Student: How does a nanobody grip a helical surface where greasy and aromatic side chains lie beside charged ones? My target is a DUF4332 domain-containing protein from Candidatus Omnitrophica bacterium 4484_70.2.

Target: MIDPGLNFFIKELVHYLKVEKVKELIEKDLDLVEYVKSKYGVWMGIVMGFLAGKPHLLQQLKNITTSDLLKMIKETRPDIYKVLETDKGKKWIEKQDLSKFFQF

Starting nanobody: QVQLQESGGGLVQAGGSLRLSCAASGRISSEALYGWFRKAPGKEREFVAAIIWSKGTTYYADSVKGRFAFSRDNAKNTVYLQMNSLKPEDTAVYYCVAVAVYRDSSGSEYISFYWGQGTQVTVSS

Co-folded model of the target and the binder:
């Protein structure tokens, strides 16, 4: 079961993704986490600093899995989910390590 | 359900000022981080500013440093973004967000995220 606060974080991440960008990342075999960090790394760093005294909460953020992300995408972004169900999309998403979102 | 509500947006000429407010509909933990993001047409959302509620520590994107000031009003449970020396490139929908730490009935800590619906800021040249 995904923590309610973590589920909201995944939901916000999925909200910012554009299908055209996901297609580009897949075609070019680029890392999703590095893309997200290039756009939101400052905020993510501030969140990590805010939680610095709470390693158990930081560990919960690191426990985000690809399965959690795919479930949220299937439920809220069917346009993106269709792209991820292609042969290229499946191989690409399996390479992603979402625990790296909060590793700095 | 606690919700964030932004206000204070509008139309202003370049060089002008606006103050955005973000109020919670109910109690949010004092262990909280508030942020502002903005979304302009044709651009991705970008971070604007953040404040740690308990400490008053602030952070700013480079593009707004020296022009924007983030503050809080503890008595009103409200945070503010004072925007001075506005430029046309500041035109966007501005969104308030919060990250707060709570304890559940078993005593375990958890994080809740909150977000508002946005307020339009338009800066004419």
């Amino acid at each position: 079961m995904i923590d309610p606060g973590l589920n909201f974080f995944i939901k916000e991440l999925v909200h910012y993704l554009k299908v055209e960008k996901v297609k580009e990342l897949i075609e070019k075999d680029l890392d999703l986490v590095e893309y997200v960090k290039s756009k939101y790394g400052v905020w993510m760093g501030i969140v990590m600093g805010f939680l610095a005294g709470k390693p158990h909460l930081l560990q919960q953020l690191k426990n985000i899995t690809t399965s959690d992300l795919l479930k949220m995408i299937k439920e809220t972004r069917p346009d993106i989910y269709k792209v991820l169900e292609t042969d290229k999309g499946k191989k690409w998403i399996e390479k992603q390590d979402l625990s790296k979102f909060f590793q700095f | 359900q606690v919700q964030l509500q932004e206000s204070g947006g509008g139309l202003v000429q370049a060089g002008g000022s606006l103050r955005l407010s973000c109020a919670a509909s109910g109690r949010i933990s004092s262990e909280a981080l508030y942020g502002w993001f903005r979304k302009a047409p044709g651009k991705e959302r970008e971070f604007v500013a953040a404040i740690i509620w308990s400490k008053g520590t602030t952070y700013y994107a480079d593009s707004v440093k020296g022009r924007f000031a983030f503050s809080r009003d503890n008595a009103k449970n409200t945070v503010y973004l004072q925007m001075n020396s506005l430029k046309p490139e500041d035109t966007a929908v501005y969104y308030c967000v919060a990250v707060a730490v709570y304890r559940d009935s078993s005593g375990s800590e958890y994080i809740s995220f909150y977000w508002g619906q946005g307020t339009q800021v338009t800066v004419s040249s």

Tutor: It has to cover the nonpolar surface while leaving the charges with partners or water. Every structure and binding outcome here is computed, and none is measured. Numbering runs sequentially along each chain, without an antibody scheme. Each variant is compared with the baseline, the best design so far.

Student: Do E31Q in CDR1 and E109H in CDR3 strengthen the nanobody's binding?

Tutor: No, predicted binding gets far weaker. Both glutamates form salt bridges with the target's Lys54, and without them the model finds no reliable pose. Losing the charge pairing is a plausible cause, though neither substitution is isolated.

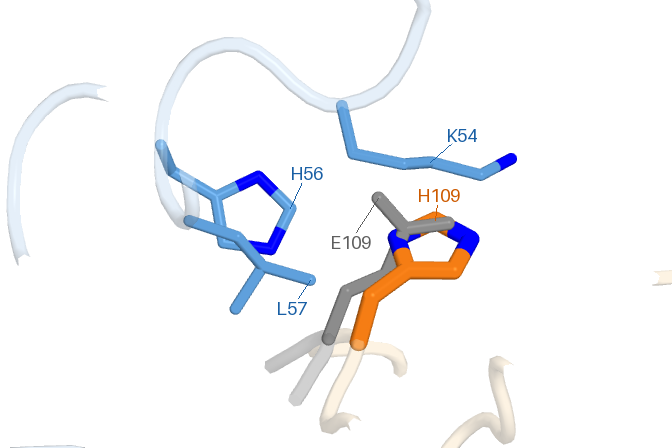
E109H near the target's Lys54, His56 and Leu57, with the old side chain gray, the new one orange and target residues blue. Throughout, dashed lines are the polar contacts of just the one model drawn; a bond that most other predictions lack is treated as absent in the text.

Student: Should E31S with V101Y bind worse than the baseline?

Tutor: Yes, it is predicted to be worse. Ser31 hydrogen-bonds to the target's Lys54 in place of a salt bridge, and the binder's Glu109 loses its bridge too. In CDR3, Tyr101 keeps valine's contacts with the target's Lys54 and Leu57 but loses Phe50. Either substitution could be responsible.

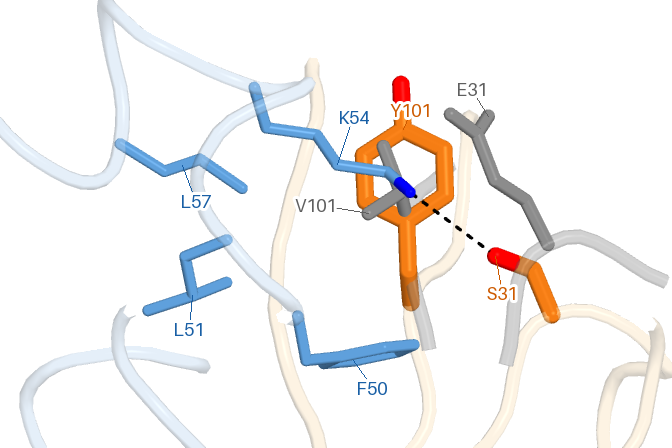
V101Y and E31S with the target's Phe50, Lys54 and Leu57.

Student: Tell me if L33Y with Y59R compromises binding.

Tutor: Yes, severely, in the prediction. Leu33 in CDR1 nestles against the target's Trp43, Ile46, Val47 and Phe50, while Tyr59 in CDR2 rests on Ile46. No convincing complex emerges, perhaps because this greasy patch suits neither added bulk nor charge.

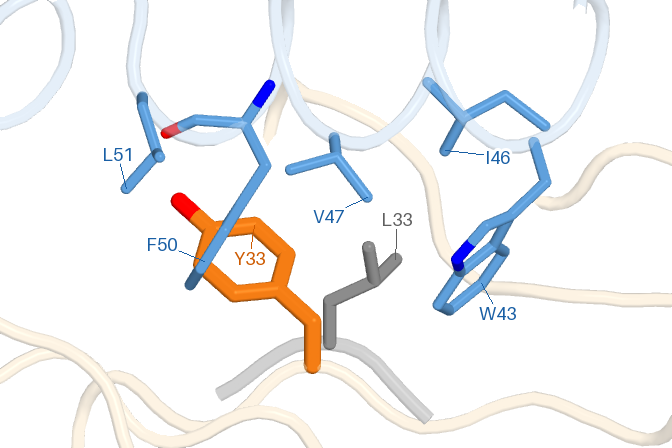
L33Y overlaid on the baseline pose, beside the target's Trp43, Ile46, Val47 and Phe50.

Student: Is it correct that L33F with S112D outperforms the baseline?

Tutor: Incorrect; it is expected to underperform badly. Ser112 in CDR3 has no steady target contact, and the variant has no dependable pose. Phenylalanine is nonpolar like leucine, so its shape may be the trouble, but the new aspartate could also contribute.

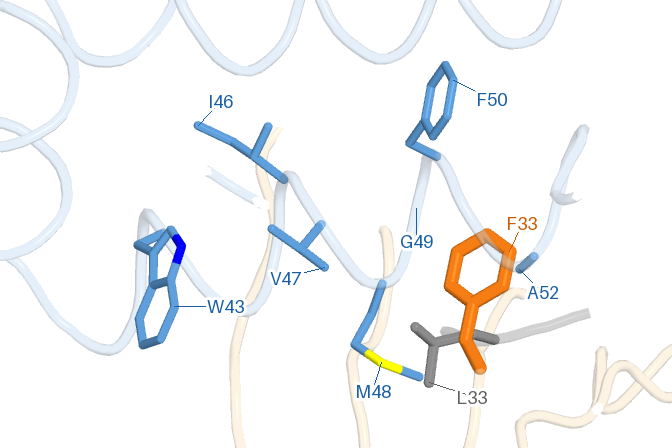
L33F with the target's Trp43, Ile46, Val47 and Phe50.

Student: Does A50P with Y59G lose or gain affinity?

Tutor: It loses much of its predicted affinity. Both CDR2 residues touch the target's Ile46, and Ala50 also meets Trp43. Proline may distort the strand while glycine removes a packing ring, though the modelled pose is too uncertain to tell.

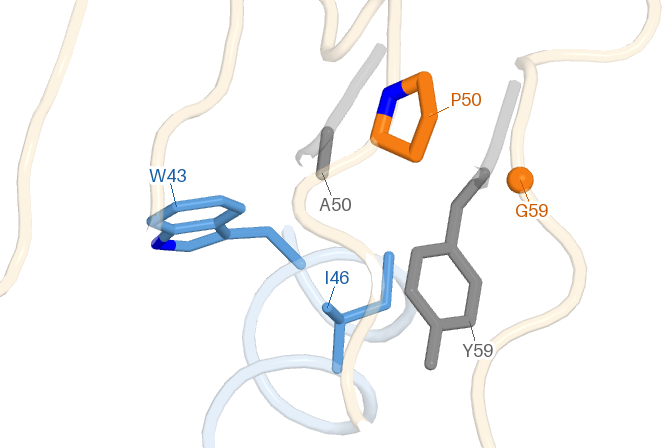
A50P and Y59G overlaid on the baseline pose, near the target's Trp43 and Ile46.

Student: Does V99F in CDR3 strengthen binding?

Tutor: Yes, it strengthens predicted binding and becomes the baseline. Valine touches the target's Trp43 and Phe50; phenylalanine gives up Trp43 but reaches Leu6, Phe9, Val47, Phe50 and Leu51. The ring appears to fill a hydrophobic space between helices. The binder's Arg45 and Ile111 also gain backbone hydrogen bonds to the target's Tyr40 and Asp3, respectively, although a few other contacts lapse.

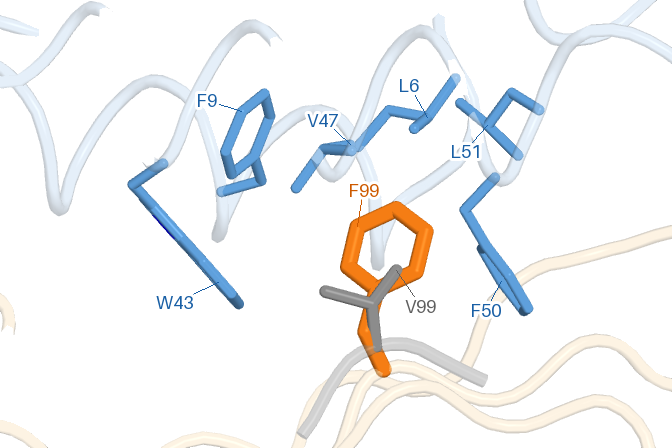
V99F among the target's Leu6, Phe9, Val47, Phe50 and Leu51.

Student: Should F113L, also in CDR3, bind worse than this baseline?

Tutor: Yes, far worse by prediction. Phe113 lies against the target's Phe8, Phe9, Glu12 and Trp43, whereas leucine only grazes Phe9 and Glu12. The binder's Arg45 loses its bonds to Glu12 and Tyr40, and Phe99 loses Leu6. In this setting, the smaller side chain seems to loosen its surroundings.

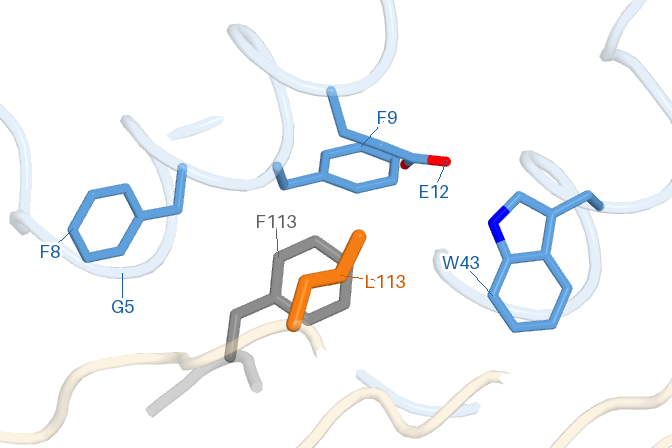
F113L with the target's Phe8, Phe9, Glu12 and Trp43.

Student: Tell me whether D104S with I111V, both in CDR3, compromises binding.

Tutor: It doesn't; predicted binding improves, and both are carried forward. Position 104 has no steady target contact either way. Val111 keeps the backbone hydrogen bond to the target's Asp3 and the packing against Gly5, Leu6 and Leu57. The binder's Ile52 now reaches Phe50, and Val101 regains Leu57. A trimmer side chain may let the loop settle closer, but neither substitution can claim the credit alone.

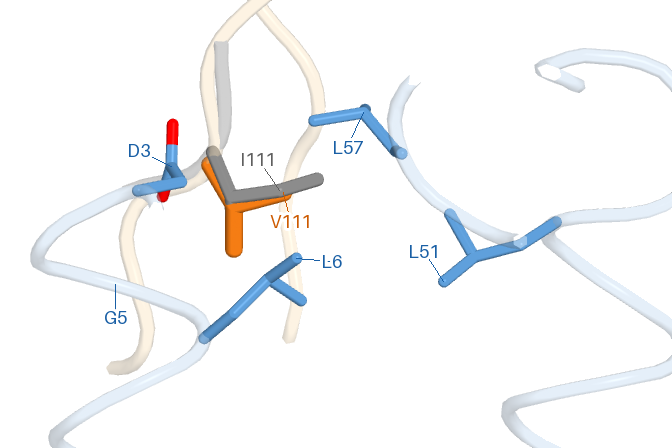
I111V with the target's Asp3, Gly5, Leu6 and Leu57.

Student: Is it correct that V101E outperforms the baseline?

Tutor: Incorrect; it is modelled as far worse, with no trustworthy pose. Val101 sits against the target's Phe50, Lys54 and Leu57. Despite the nearby lysine, a carboxylate probably pays too much for shedding water between two hydrophobic residues.

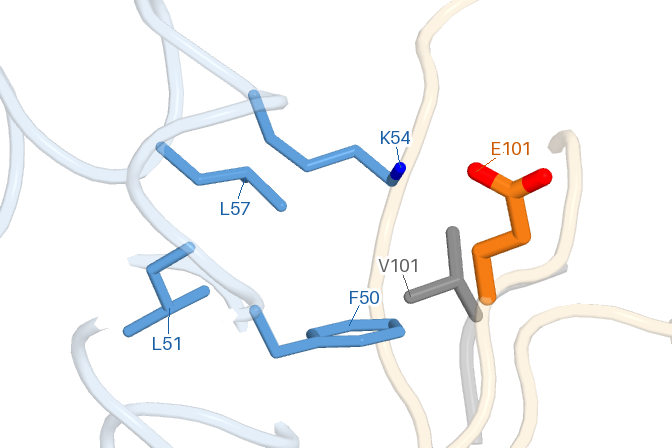
V101E with the target's Phe50, Lys54 and Leu57.

Student: Does L33N lose or gain affinity?

Tutor: It loses heavily in the prediction, and no clear binding mode remains. Asparagine is close to leucine in size, which suggests that the target's patch around Trp43 and Phe50 needs nonpolar surface as well as fit.

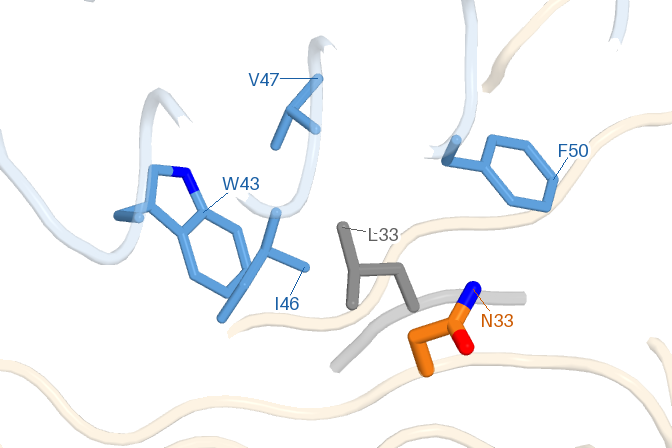
L33N with the target's Trp43, Ile46, Val47 and Phe50.

Student: Do L33W and F113I strengthen binding?

Tutor: No, computed binding gets much weaker, without a credible pose. Tryptophan may crowd leucine's place on the target's Trp43 helix, while isoleucine removes the ring lying against Phe8 and Phe9. Their effects cannot be separated.

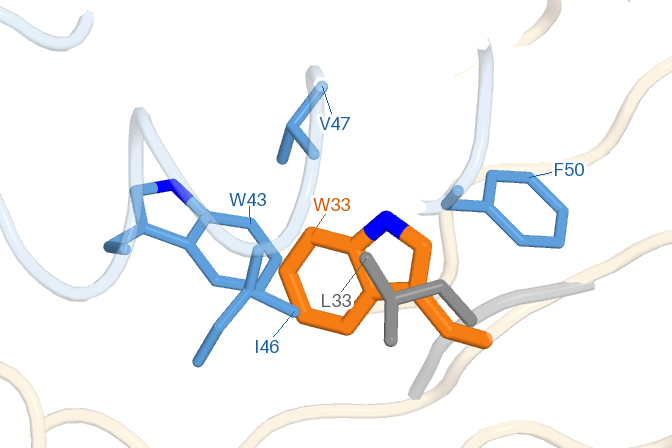
L33W overlaid on the baseline pose, beside the target's Trp43, Ile46, Val47 and Phe50.

Student: Should V111Y bind worse than the baseline?

Tutor: Yes, it is expected to be far worse, and the model cannot place it reliably. Val111 fits against the target's Gly5, Leu6 and Leu57. Glycine allows a close approach, which likely leaves too little room for tyrosine.

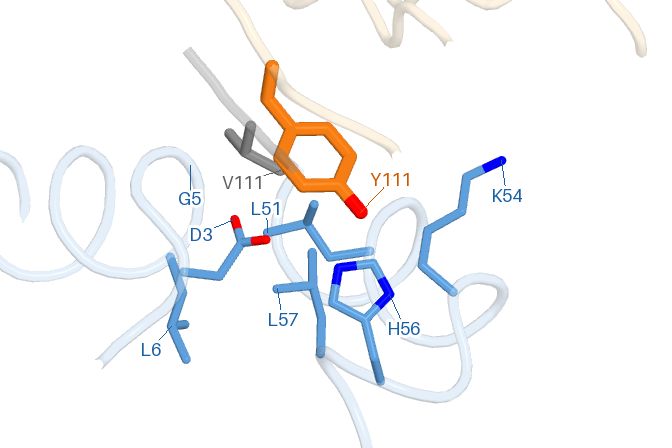
V111Y with the target's Asp3, Gly5, Leu6 and Leu57.

Student: Tell me if V101S with Y110K compromises binding.

Tutor: Yes, predicted binding suffers greatly. Ser101 keeps the target's Lys54 but loses Phe50 and Leu57, and the binder's Ile52 and Val111 lose contact with those two, respectively. Lys110 in CDR3, like the tyrosine before it, only brushes the target's Asp3, plus Leu57. Lost hydrophobic packing is the likelier cause, though it is not isolated.

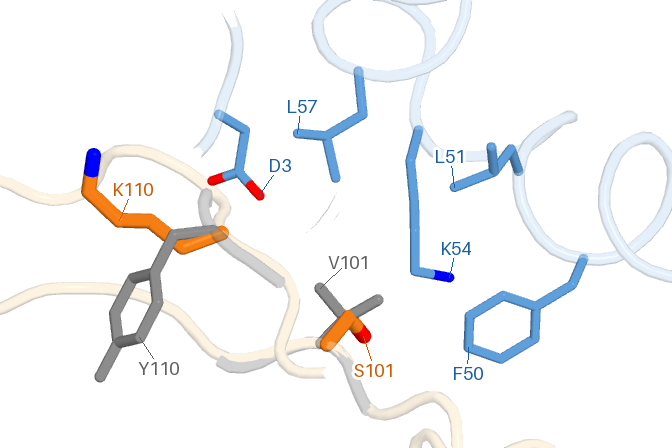
V101S and Y110K with the target's Asp3, Phe50, Lys54 and Leu57.

Student: Is it correct that F99D with F113Q outperforms the baseline?

Tutor: Incorrect; it falls far behind in the prediction, with no settled pose. Two rings give way to polar groups, and aspartate would put a charge among the target's Leu6, Phe9 and Val47, presumably at great cost.

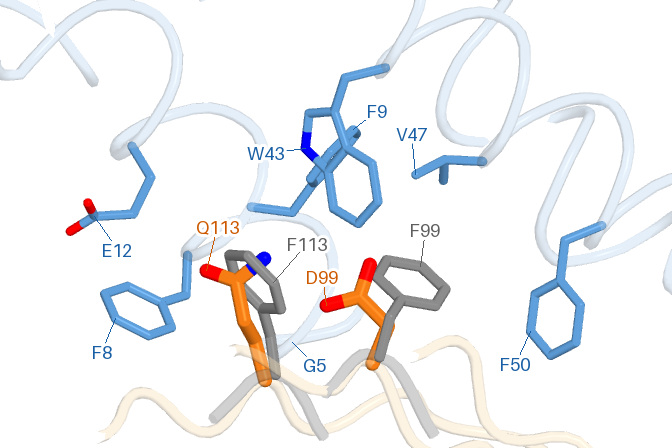
F99D and F113Q overlaid on the baseline pose, near the target's Phe8, Phe9, Val47 and Phe50.

Student: Does F113Q alone lose or gain affinity?

Tutor: It loses a great deal of predicted affinity. Of phenylalanine's target partners, glutamine keeps only Phe8, and the binder's Phe99 and Ile52 lose Leu6 and Phe50, respectively. A polar amide seems a poor cover for this aromatic surface.

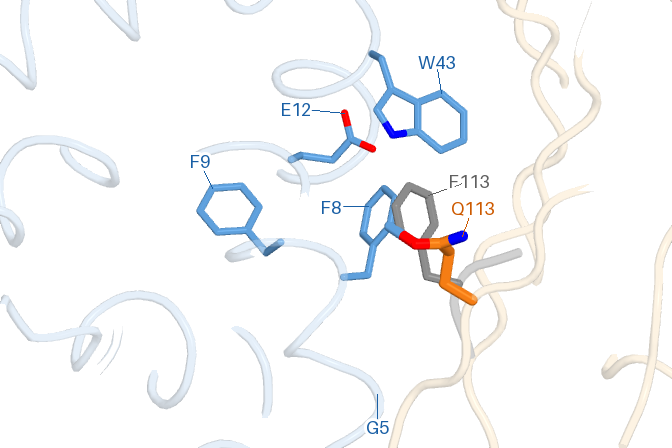
F113Q with the target's Phe8, Phe9, Glu12 and Trp43.

Student: Do A32V in CDR1 and F113L strengthen binding?

Tutor: Yes, predicted binding is stronger, and this becomes the baseline. Leu113 now packs against the target's Phe8 and Phe9, though not Glu12 or Trp43. Val32, like alanine, only skims Phe50. The binder's Glu44 and Glu109 gain packing with Lys39 and Leu57, respectively. The contacts do not explain why leucine fares so differently this time. Besides A32V, the design now carries D104S and I111V, so context appears to matter.

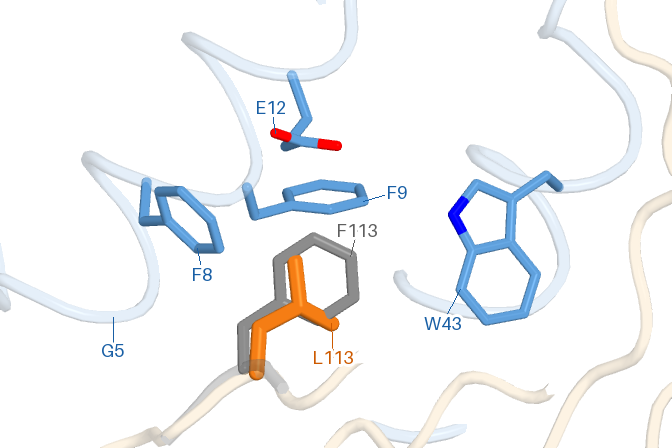
F113L with the target's Phe8, Phe9, Glu12 and Trp43.

Student: Should V32S with L33R bind worse than the baseline?

Tutor: Yes, far worse as modelled, and no firm pose is found. Serine removes only a glancing contact with the target's Phe50, but arginine brings a charge to the greasy patch under Leu33. I suspect the arginine, although both change together.

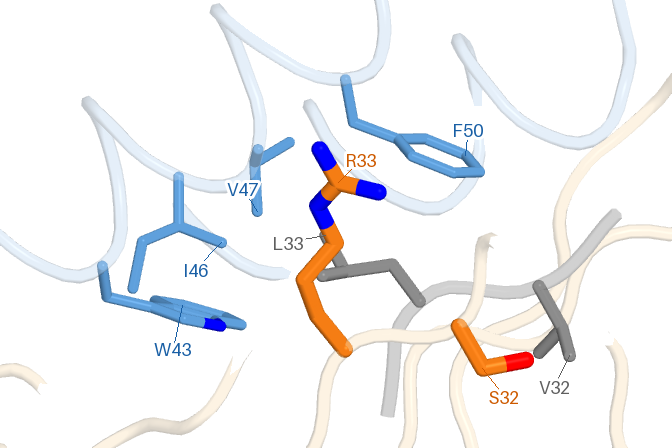
L33R and V32S with the target's Trp43, Ile46, Val47 and Phe50.

Student: Which design is best overall?

Tutor: The one carrying A32V, V99F, D104S, I111V and F113L. It is predicted to bind far better than the start, with a confidently modelled interface.

Final nanobody: QVQLQESGGGLVQAGGSLRLSCAASGRISSEVLYGWFRKAPGKEREFVAAIIWSKGTTYYADSVKGRFAFSRDNAKNTVYLQMNSLKPEDTAVYYCVAFAVYRSSSGSEYVSLYWGQGTQVTVSS

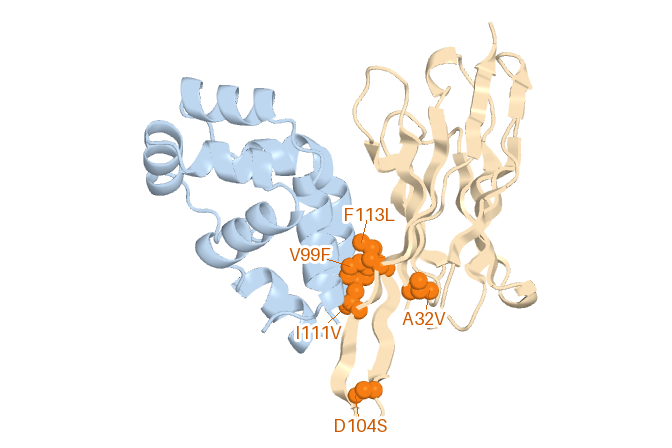
The whole final complex, with the target pale blue, the binder pale orange and side chains that differ from the start as orange spheres.

Student: What does this target want from a binder?

Tutor: The predictions favor a closely fitted hydrophobic center. On the binder, that means leucine at 33 against the target's Trp43 helix, phenylalanine at 99 reaching between helices, and compact valines at 101 and 111 beside the target's Leu57. Position 113 needs nonpolar cover for the target's Phe8 and Phe9, with leucine serving only in some contexts. The binder's Phe37, Phe47, Val97 and Trp115 extend the packing, though none is varied here.

At the rim, the predictions favor keeping the binder's Glu31 and Glu109 near the target's Lys54, Glu44 near Lys39, and Arg45 near Glu12. They argue against polar or charged side chains at 33, 99, 101 and 113, and against large rings at 111 and probably at 33 and 101.